# Side-chain swaps in a minibinder against sarcosine oxidase subunit gamma

The target was sarcosine oxidase subunit gamma from Nitratireductor sp.

Target sequence: MADDPKSYDASTKWSPLPVWSDATMDGEGYSVRPVDGLCRLLVSGKTDAAIKAAMPRHKPVGFMGVTADENAVLQVARDRVLMVCAKPLDLAPGWHKAGYAVSPADDAWMCLELKGDNRLDMLAQGTSLDPRSASASAMVQFAGVGCLVHQTNDGRILLHVETGQAAYLWTWFAGAGL

Starting binder: SDAKRTLRNLLSHIEGNLDDVELQQAIVAFAEAIRAADRAGDDARLRELDEQIRAFARSKGLDPDKPN

The two are predicted to dock like this:
Amino acid sequence: MADDPKSYDASTKWSPLPVWSDATMDGEGYSVRPVDGLCRLLVSGKTDAAIKAAMPRHKPVGFMGVTADENAVLQVARDRVLMVCAKPLDLAPGWHKAGYAVSPADDAWMCLELKGDNRLDMLAQGTSLDPRSASASAMVQFAGVGCLVHQTNDGRILLHVETGQAAYLWTWFAGAGL
Amino acid sequence: SDAKRTLRNLLSHIEGNLDDVELQQAIVAFAEAIRAADRAGDDARLRELDEQIRAFARSKGLDPDKPN
């Protein structure tokens, strides 16, 4: 069932692009790349106690909240955060007597880094939420899928998306920036 | 350019469609080709790409002139 056998071979299927460790996309005034090597825990319940135990120097951030780097506590819902760290987090999975539950989330999410002079224009194409307004939650519908979104103080926007939707979001960035 | 608009129409059909790997791969490849042709000022290539995108859209049962 090849539509264009000279330039496209549908008989060979491969994983959704890109190969994440090597991927880079350069558009008009923006670039997108995956951020590798992040450890993640999803925490529900008394999240302040979990933060004190595992990431005591971090405060939860909402949509476009500013962090120093990729290490962040992302507010998902009132009693739920995603903890993201470049190093393993020392907090055991399961229920803790302090009142919170910990779920491993390393493989459940992928992070895309958006940077460049047009990064806010690209963000505005995917969401109508005003990045300058205060928001308690980092969770937004971006390009039709749920993302946890914050920014670093060196001008990178970090979008965390569920792994099964990462290829779609990558594809969206490729086309939307034309 | 006509190629850019045609690709945006095709892109509108993947919103929420995570299972169509062929469509996703095609859109990324077309976007990269359009960008390269546009940087080179290659209008003939852009016209070729527009026709290729249209043919691909029709192969998926999509109208290349209509967004989703």

All structures and binding outcomes described here were computed predictions, not measurements.

## 1. Q25L

Q25, in the binder's second helix, rested against the target's W14. With leucine there, the mutant was expected to be a weaker binder than the parent sequence. It could not be placed reliably on the target, so no contacts explained the loss.

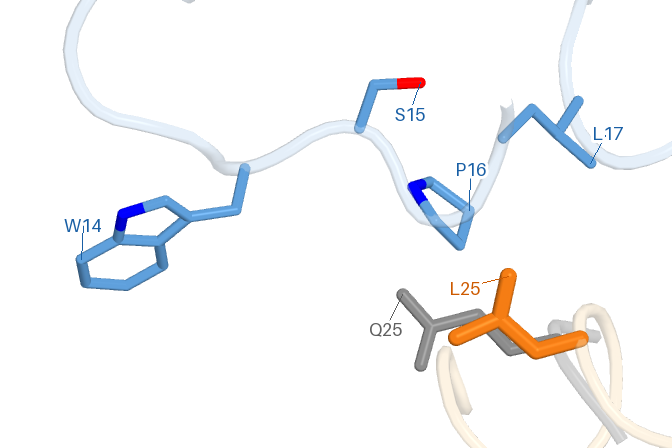
Q25L beside target W14, S15, P16 and L17, with the old side chain gray, the new one orange and target residues blue. The close-ups each come from a single predicted structure, whose polar contacts are dashed; some don't hold up in repeat predictions, and the text doesn't count them.

## 2. Q25W

The same glutamine next to target W14 became tryptophan. Predicted binding stayed about level, and the parent sequence was retained. The large ring reached target W14 and P16, but the binder repositioned, perhaps offsetting the added contact.

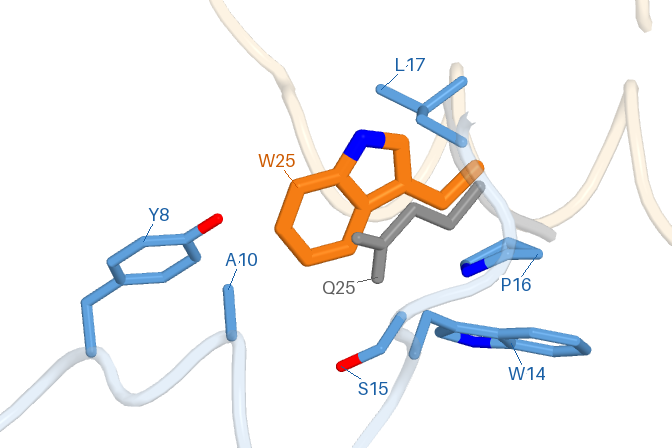
Q25W among target Y8, A10 and W14 through L17.

## 3. Q25R/A29E/Q52E

Q25 touched target W14, while A29 in helix 2 and Q52 in helix 3 had no consistent partners. This mutant was expected to be a stronger binder and became the parent sequence.

R25 hydrogen-bonded to the backbone of target T12 and S15 and lay against K13 and L17. E29 grazed target Y8, and E52 made no lasting contact. Arginine's reach and hydrogen-bond donors plausibly suited this loop, although no swap could be credited alone.

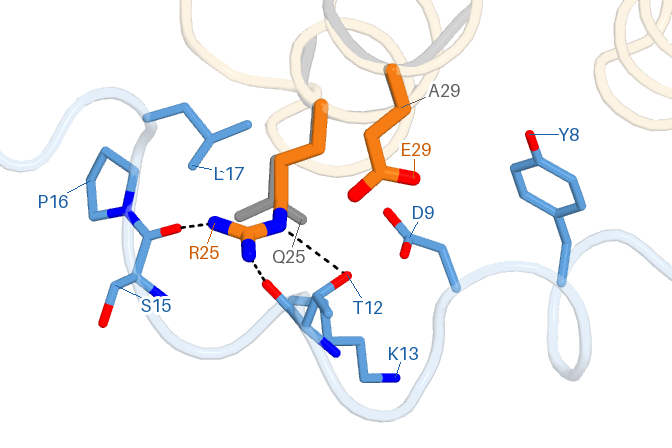
Q25R and A29E near target Y8, T12, K13, S15 and L17.

## 4. E15R/R25Q/F30L

E15 in helix 1 touched target G144 and Y168, R25 held the loop backbone, and F30 in helix 2 met target Y8. The mutant was expected to be neither a stronger nor a weaker binder, so the parent sequence stayed.

In an altered pose, R15 kept both partners, Q25 met target P16 and L17, and L30 reached W14. Other contacts could apparently compensate for the arginine's hydrogen bonds.

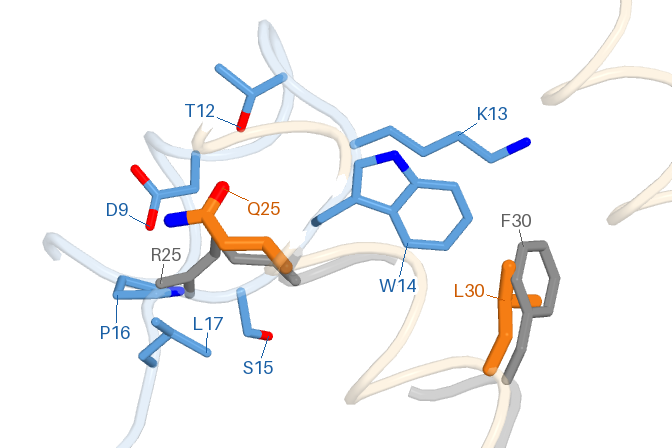
R25Q and F30L beside target D9 and T12 through L17.

## 5. E15D/R25N/A31R

These swaps shortened E15, beside target G144 and Y168, and the loop-binding R25, while enlarging A31, which faced target A174 from helix 2. A much weaker binder was expected, and the mutant was dropped. No dependable pose emerged. Arginine may have crowded a space suited to alanine, but the shorter side chains could also have contributed.

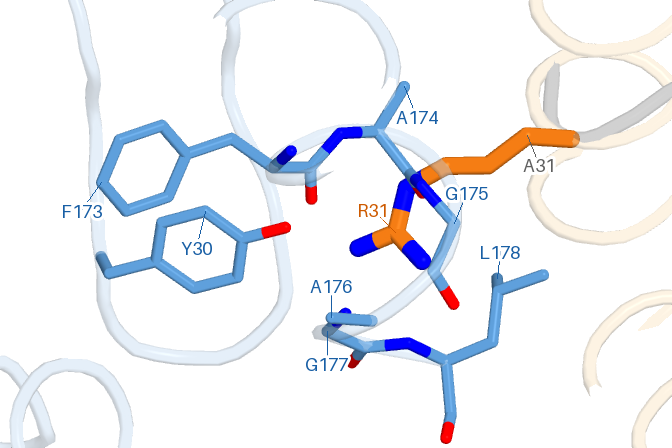
A31R laid onto the earlier design's pose, near target Y30 and F173 through L178.

## 6. R25Y

Tyrosine alone replaced the arginine bonded to target T12 and S15. The parent sequence stood, as this mutant was expected to be a far weaker binder. Its placement was uncertain. A rigid ring probably could not reproduce arginine's backbone bonds, though the earlier tolerance of tryptophan argued against blaming bulk alone.

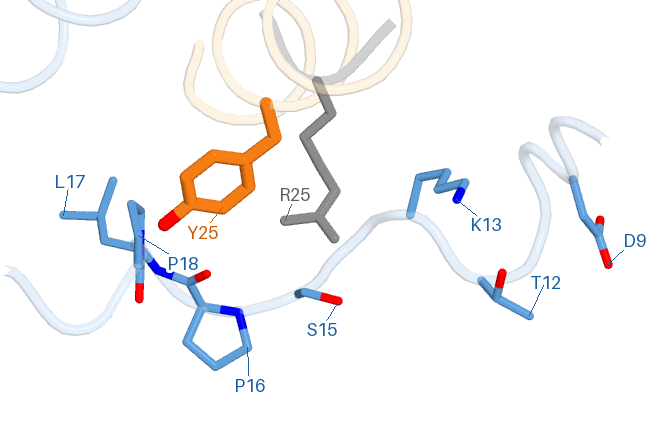
R25Y near target T12, K13, S15, P16 and L17.

## 7. R8M/L18Y/R25H

R8 in helix 1 hydrogen-bonded to the backbone of target L178, L18 in the following loop touched Y168, and R25 gripped the T12–L17 stretch. The combination was expected to make a much weaker binder and was discarded.

M8 met target G175 and A176, Y18 touched V145, Q165 and Y168, and H25 met Y8 and L17. The binder's L11 lost target A176. The new contacts probably failed to repay the loss of both arginines' hydrogen bonds.

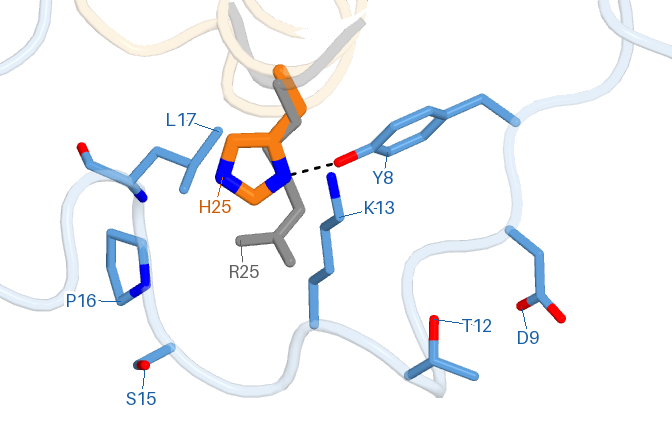
R25H with target Y8, T12, K13, S15 and L17.

## 8. G16V

G16, near the end of helix 1, only brushed target V145, Q165 and Y168. Valine gave what was expected to be a weaker binder and was not kept. It found no regular partner, and its branched side chain may have strained a helix end where glycine fitted easily.

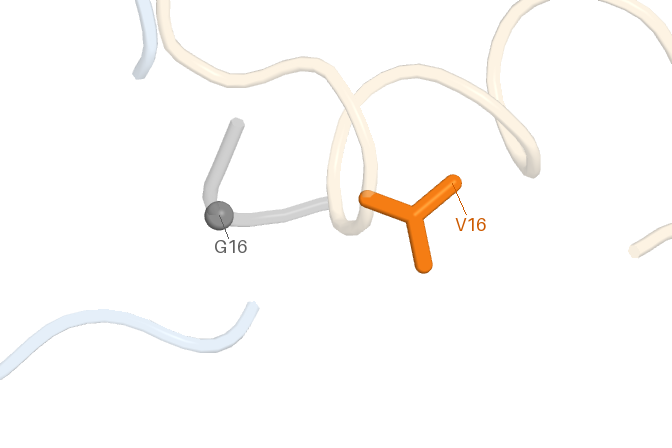
G16V with the old binder laid onto the new pose and no target residue close enough to draw.

## 9. K4V

K4, early in helix 1, leaned on target L178. The valine mutant was expected to be a weaker binder, leaving the parent sequence in place.

V4 still touched L178. The binder's R8 gained a backbone hydrogen bond to target A176 and A31 reached L178, while V28 lost target L17. These mixed changes gave no clear explanation, though valine's poor helix-forming tendency might have mattered.

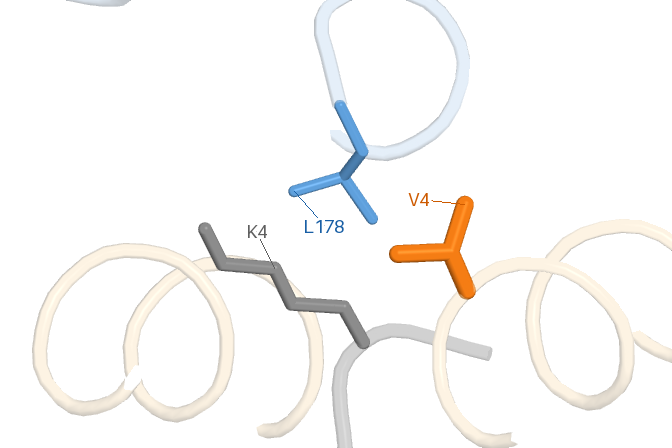
K4V next to target L178.

## 10. E15Q/R25Q/S59R

E15 touched target G144 and Y168, R25 bound the loop backbone, and S59 in helix 3 skimmed target P5. Expected to be a weaker binder, this mutant was set aside.

The binder moved: Q15 kept only Y168, Q25 just grazed target L17, and R59 had no stable partner. Unlike in mutant 4, little seemed to replace the lost contacts.

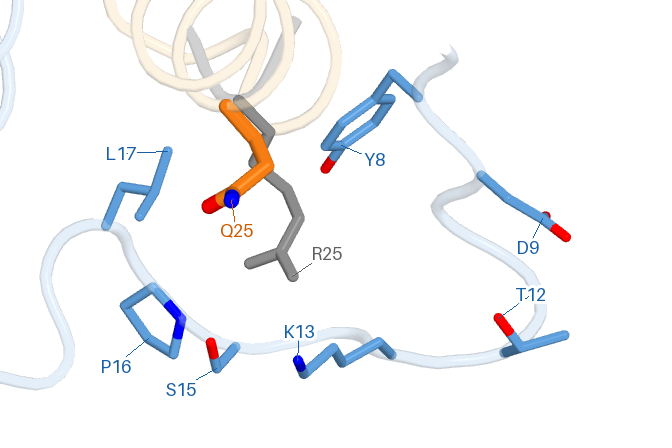
R25Q near target Y8, T12, K13, S15 and L17.

## 11. E22I

E22, near the start of helix 2, made only glancing contact with target K6. With isoleucine there, the mutant was expected to be a far stronger binder, and it became the parent sequence.

I22 settled against target A10. The binder's A26 gained a backbone hydrogen bond to target Y8, and R25 reached P16, though it also neared the like-charged K13. Trading a loosely engaged charge for a nonpolar contact probably seated the helix more snugly along this loop.

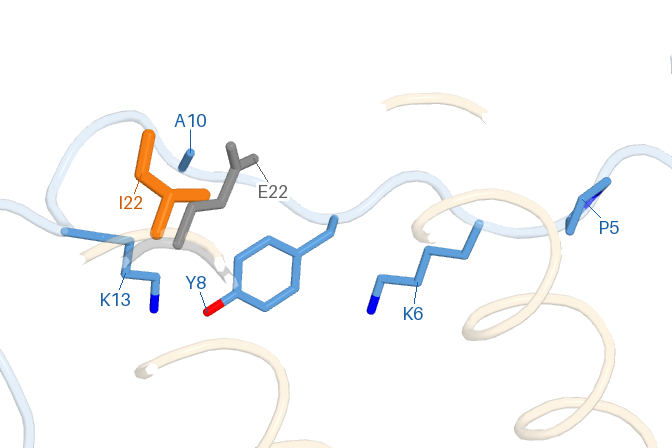
E22I among target P5, K6, Y8, A10 and K13.

## 12. N17D/L18P/D19N

In the loop between binder helices 1 and 2, L18 touched target Y168, while N17 and D19 lacked regular partners. A weaker binder was expected from these swaps, and none was kept.

P18 retained Y168, D17 stayed free, and N19 brushed target G164. The binder's Q24, however, lost its contact with target P16 and its hydrogen bonds to T171 and the L17 backbone. Reshaping the loop may have displaced the start of helix 2.

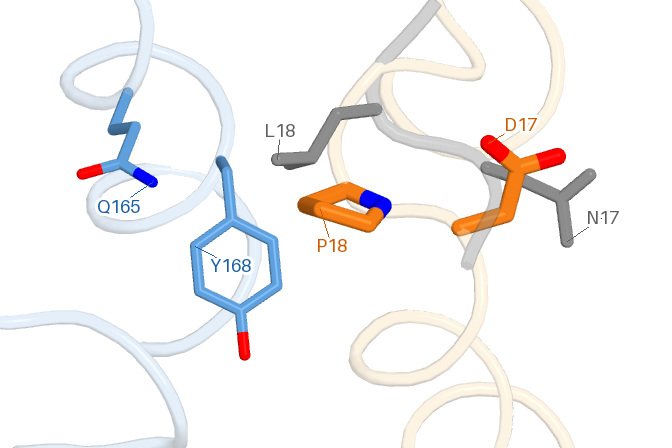
L18P and N17D near target Q165 and Y168.

## 13. I22V/I27Q/F30S

In helix 2, I22 touched target A10, I27 touched T171, and F30 touched Y8. This mutant was expected to be a much weaker binder and was not adopted. It had no trustworthy pose. All three swaps removed hydrophobic surface, a likely but unconfirmed cause.

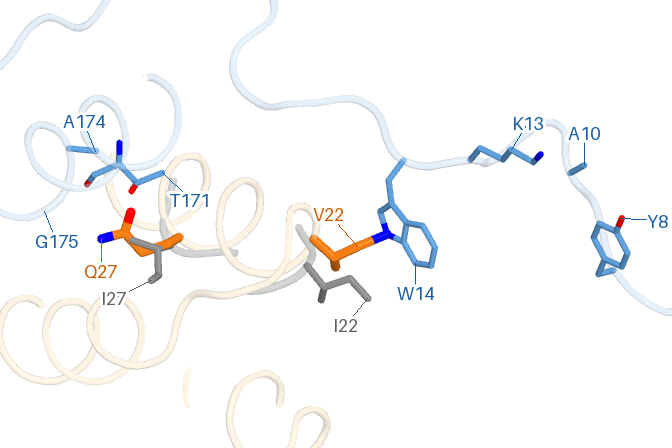
I22V and I27Q with target Y8, A10, W14, T171 and A174.

## 14. L7Y/A26H/F56I

L7 in helix 1 touched target L178, while A26 and helix 3's F56 both met target Y8, A26 also through a backbone hydrogen bond. The parent sequence remained, since a far weaker binder was expected.

Y7 reached target G175 and L178, but H26 and I56 both lost Y8. As the binder rearranged, its L11 left target T171, G175 and A176 for Y168, while L18 gained T171 and V28 gained A174. Disturbing both regions probably outweighed those gains.

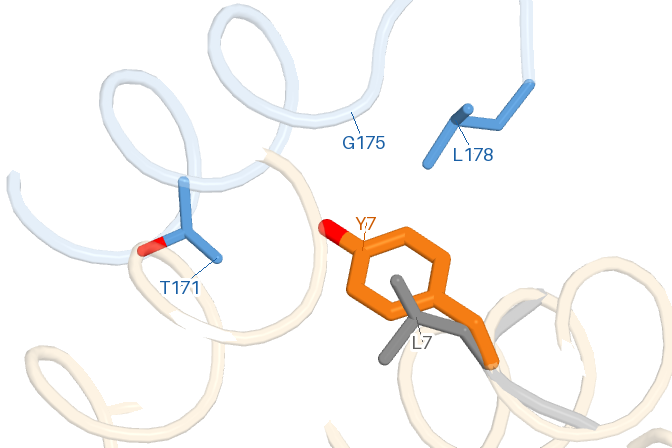
L7Y near target T171, G175 and L178, with the old binder laid onto the new pose.

## 15. R25K/A26P/R35F

R25 hydrogen-bonded to the backbone of target S15, A26 to Y8, and R35, later in helix 2, to Y30 and the A174 backbone. Together the swaps were expected to yield a much weaker binder and were rejected.

K25 touched target Y8 and W14, P26 touched Y8, and F35 met G27 and L178, but all those hydrogen bonds disappeared. The binder's L11, I14 and V21 each lost a contact too, while Q24 gained target A167. The missing bonds and proline's tendency to distort helices were both plausible causes.

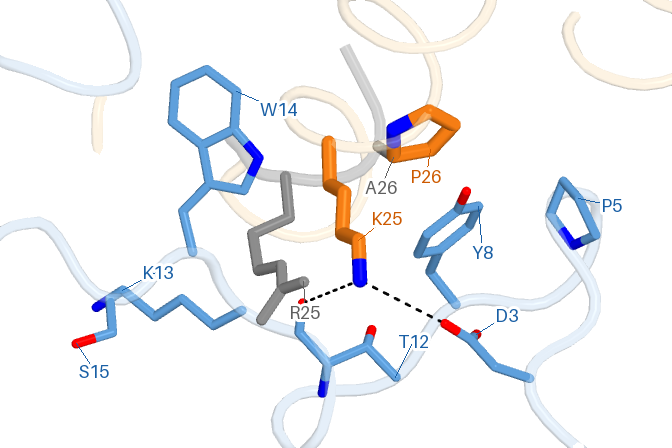
R25K and A26P near target Y8, T12, K13, W14 and S15.

## What the predictions favored

The best design was mutant 11, carrying E22I/Q25R/A29E/Q52E. It was expected to be a far stronger binder than the starting design, and its interface was modelled with confidence.

Final binder: SDAKRTLRNLLSHIEGNLDDVILQRAIVEFAEAIRAADRAGDDARLRELDEEIRAFARSKGLDPDKPN

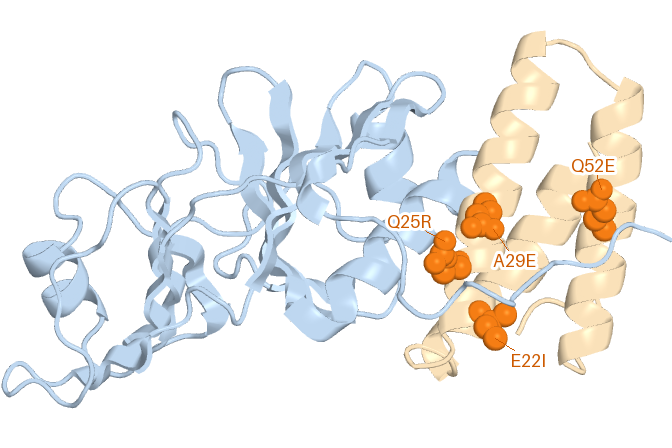
The final complex, with the target pale blue, the binder pale orange and side chains that differ from the start as orange spheres.

Against the target's Y168–L178 stretch, the predictions favored aliphatic side chains at binder positions 7, 11, 14, 18, 27, 28 and 34, with a small alanine at 31. Most of these were never varied alone. R8, Q24 and R35 supplied hydrogen bonds around them.

Along the target's P5–L17 loop, the clearest preference was isoleucine at binder position 22. Arginine was favored at 25 for reaching the backbone, although glutamine held level in one combination. The binder's small A26 and aromatic F30 and F56 met target Y8, while E29 hydrogen-bonded to Y8 and formed a salt bridge with K13.

The predictions disfavored valine at binder positions 4 and 16 and leucine or tyrosine at 25. They also went against combinations that introduced proline at 18 or 26, stripped hydrophobic surface from helix 2, or traded the arginines' hydrogen bonds for nonpolar contact.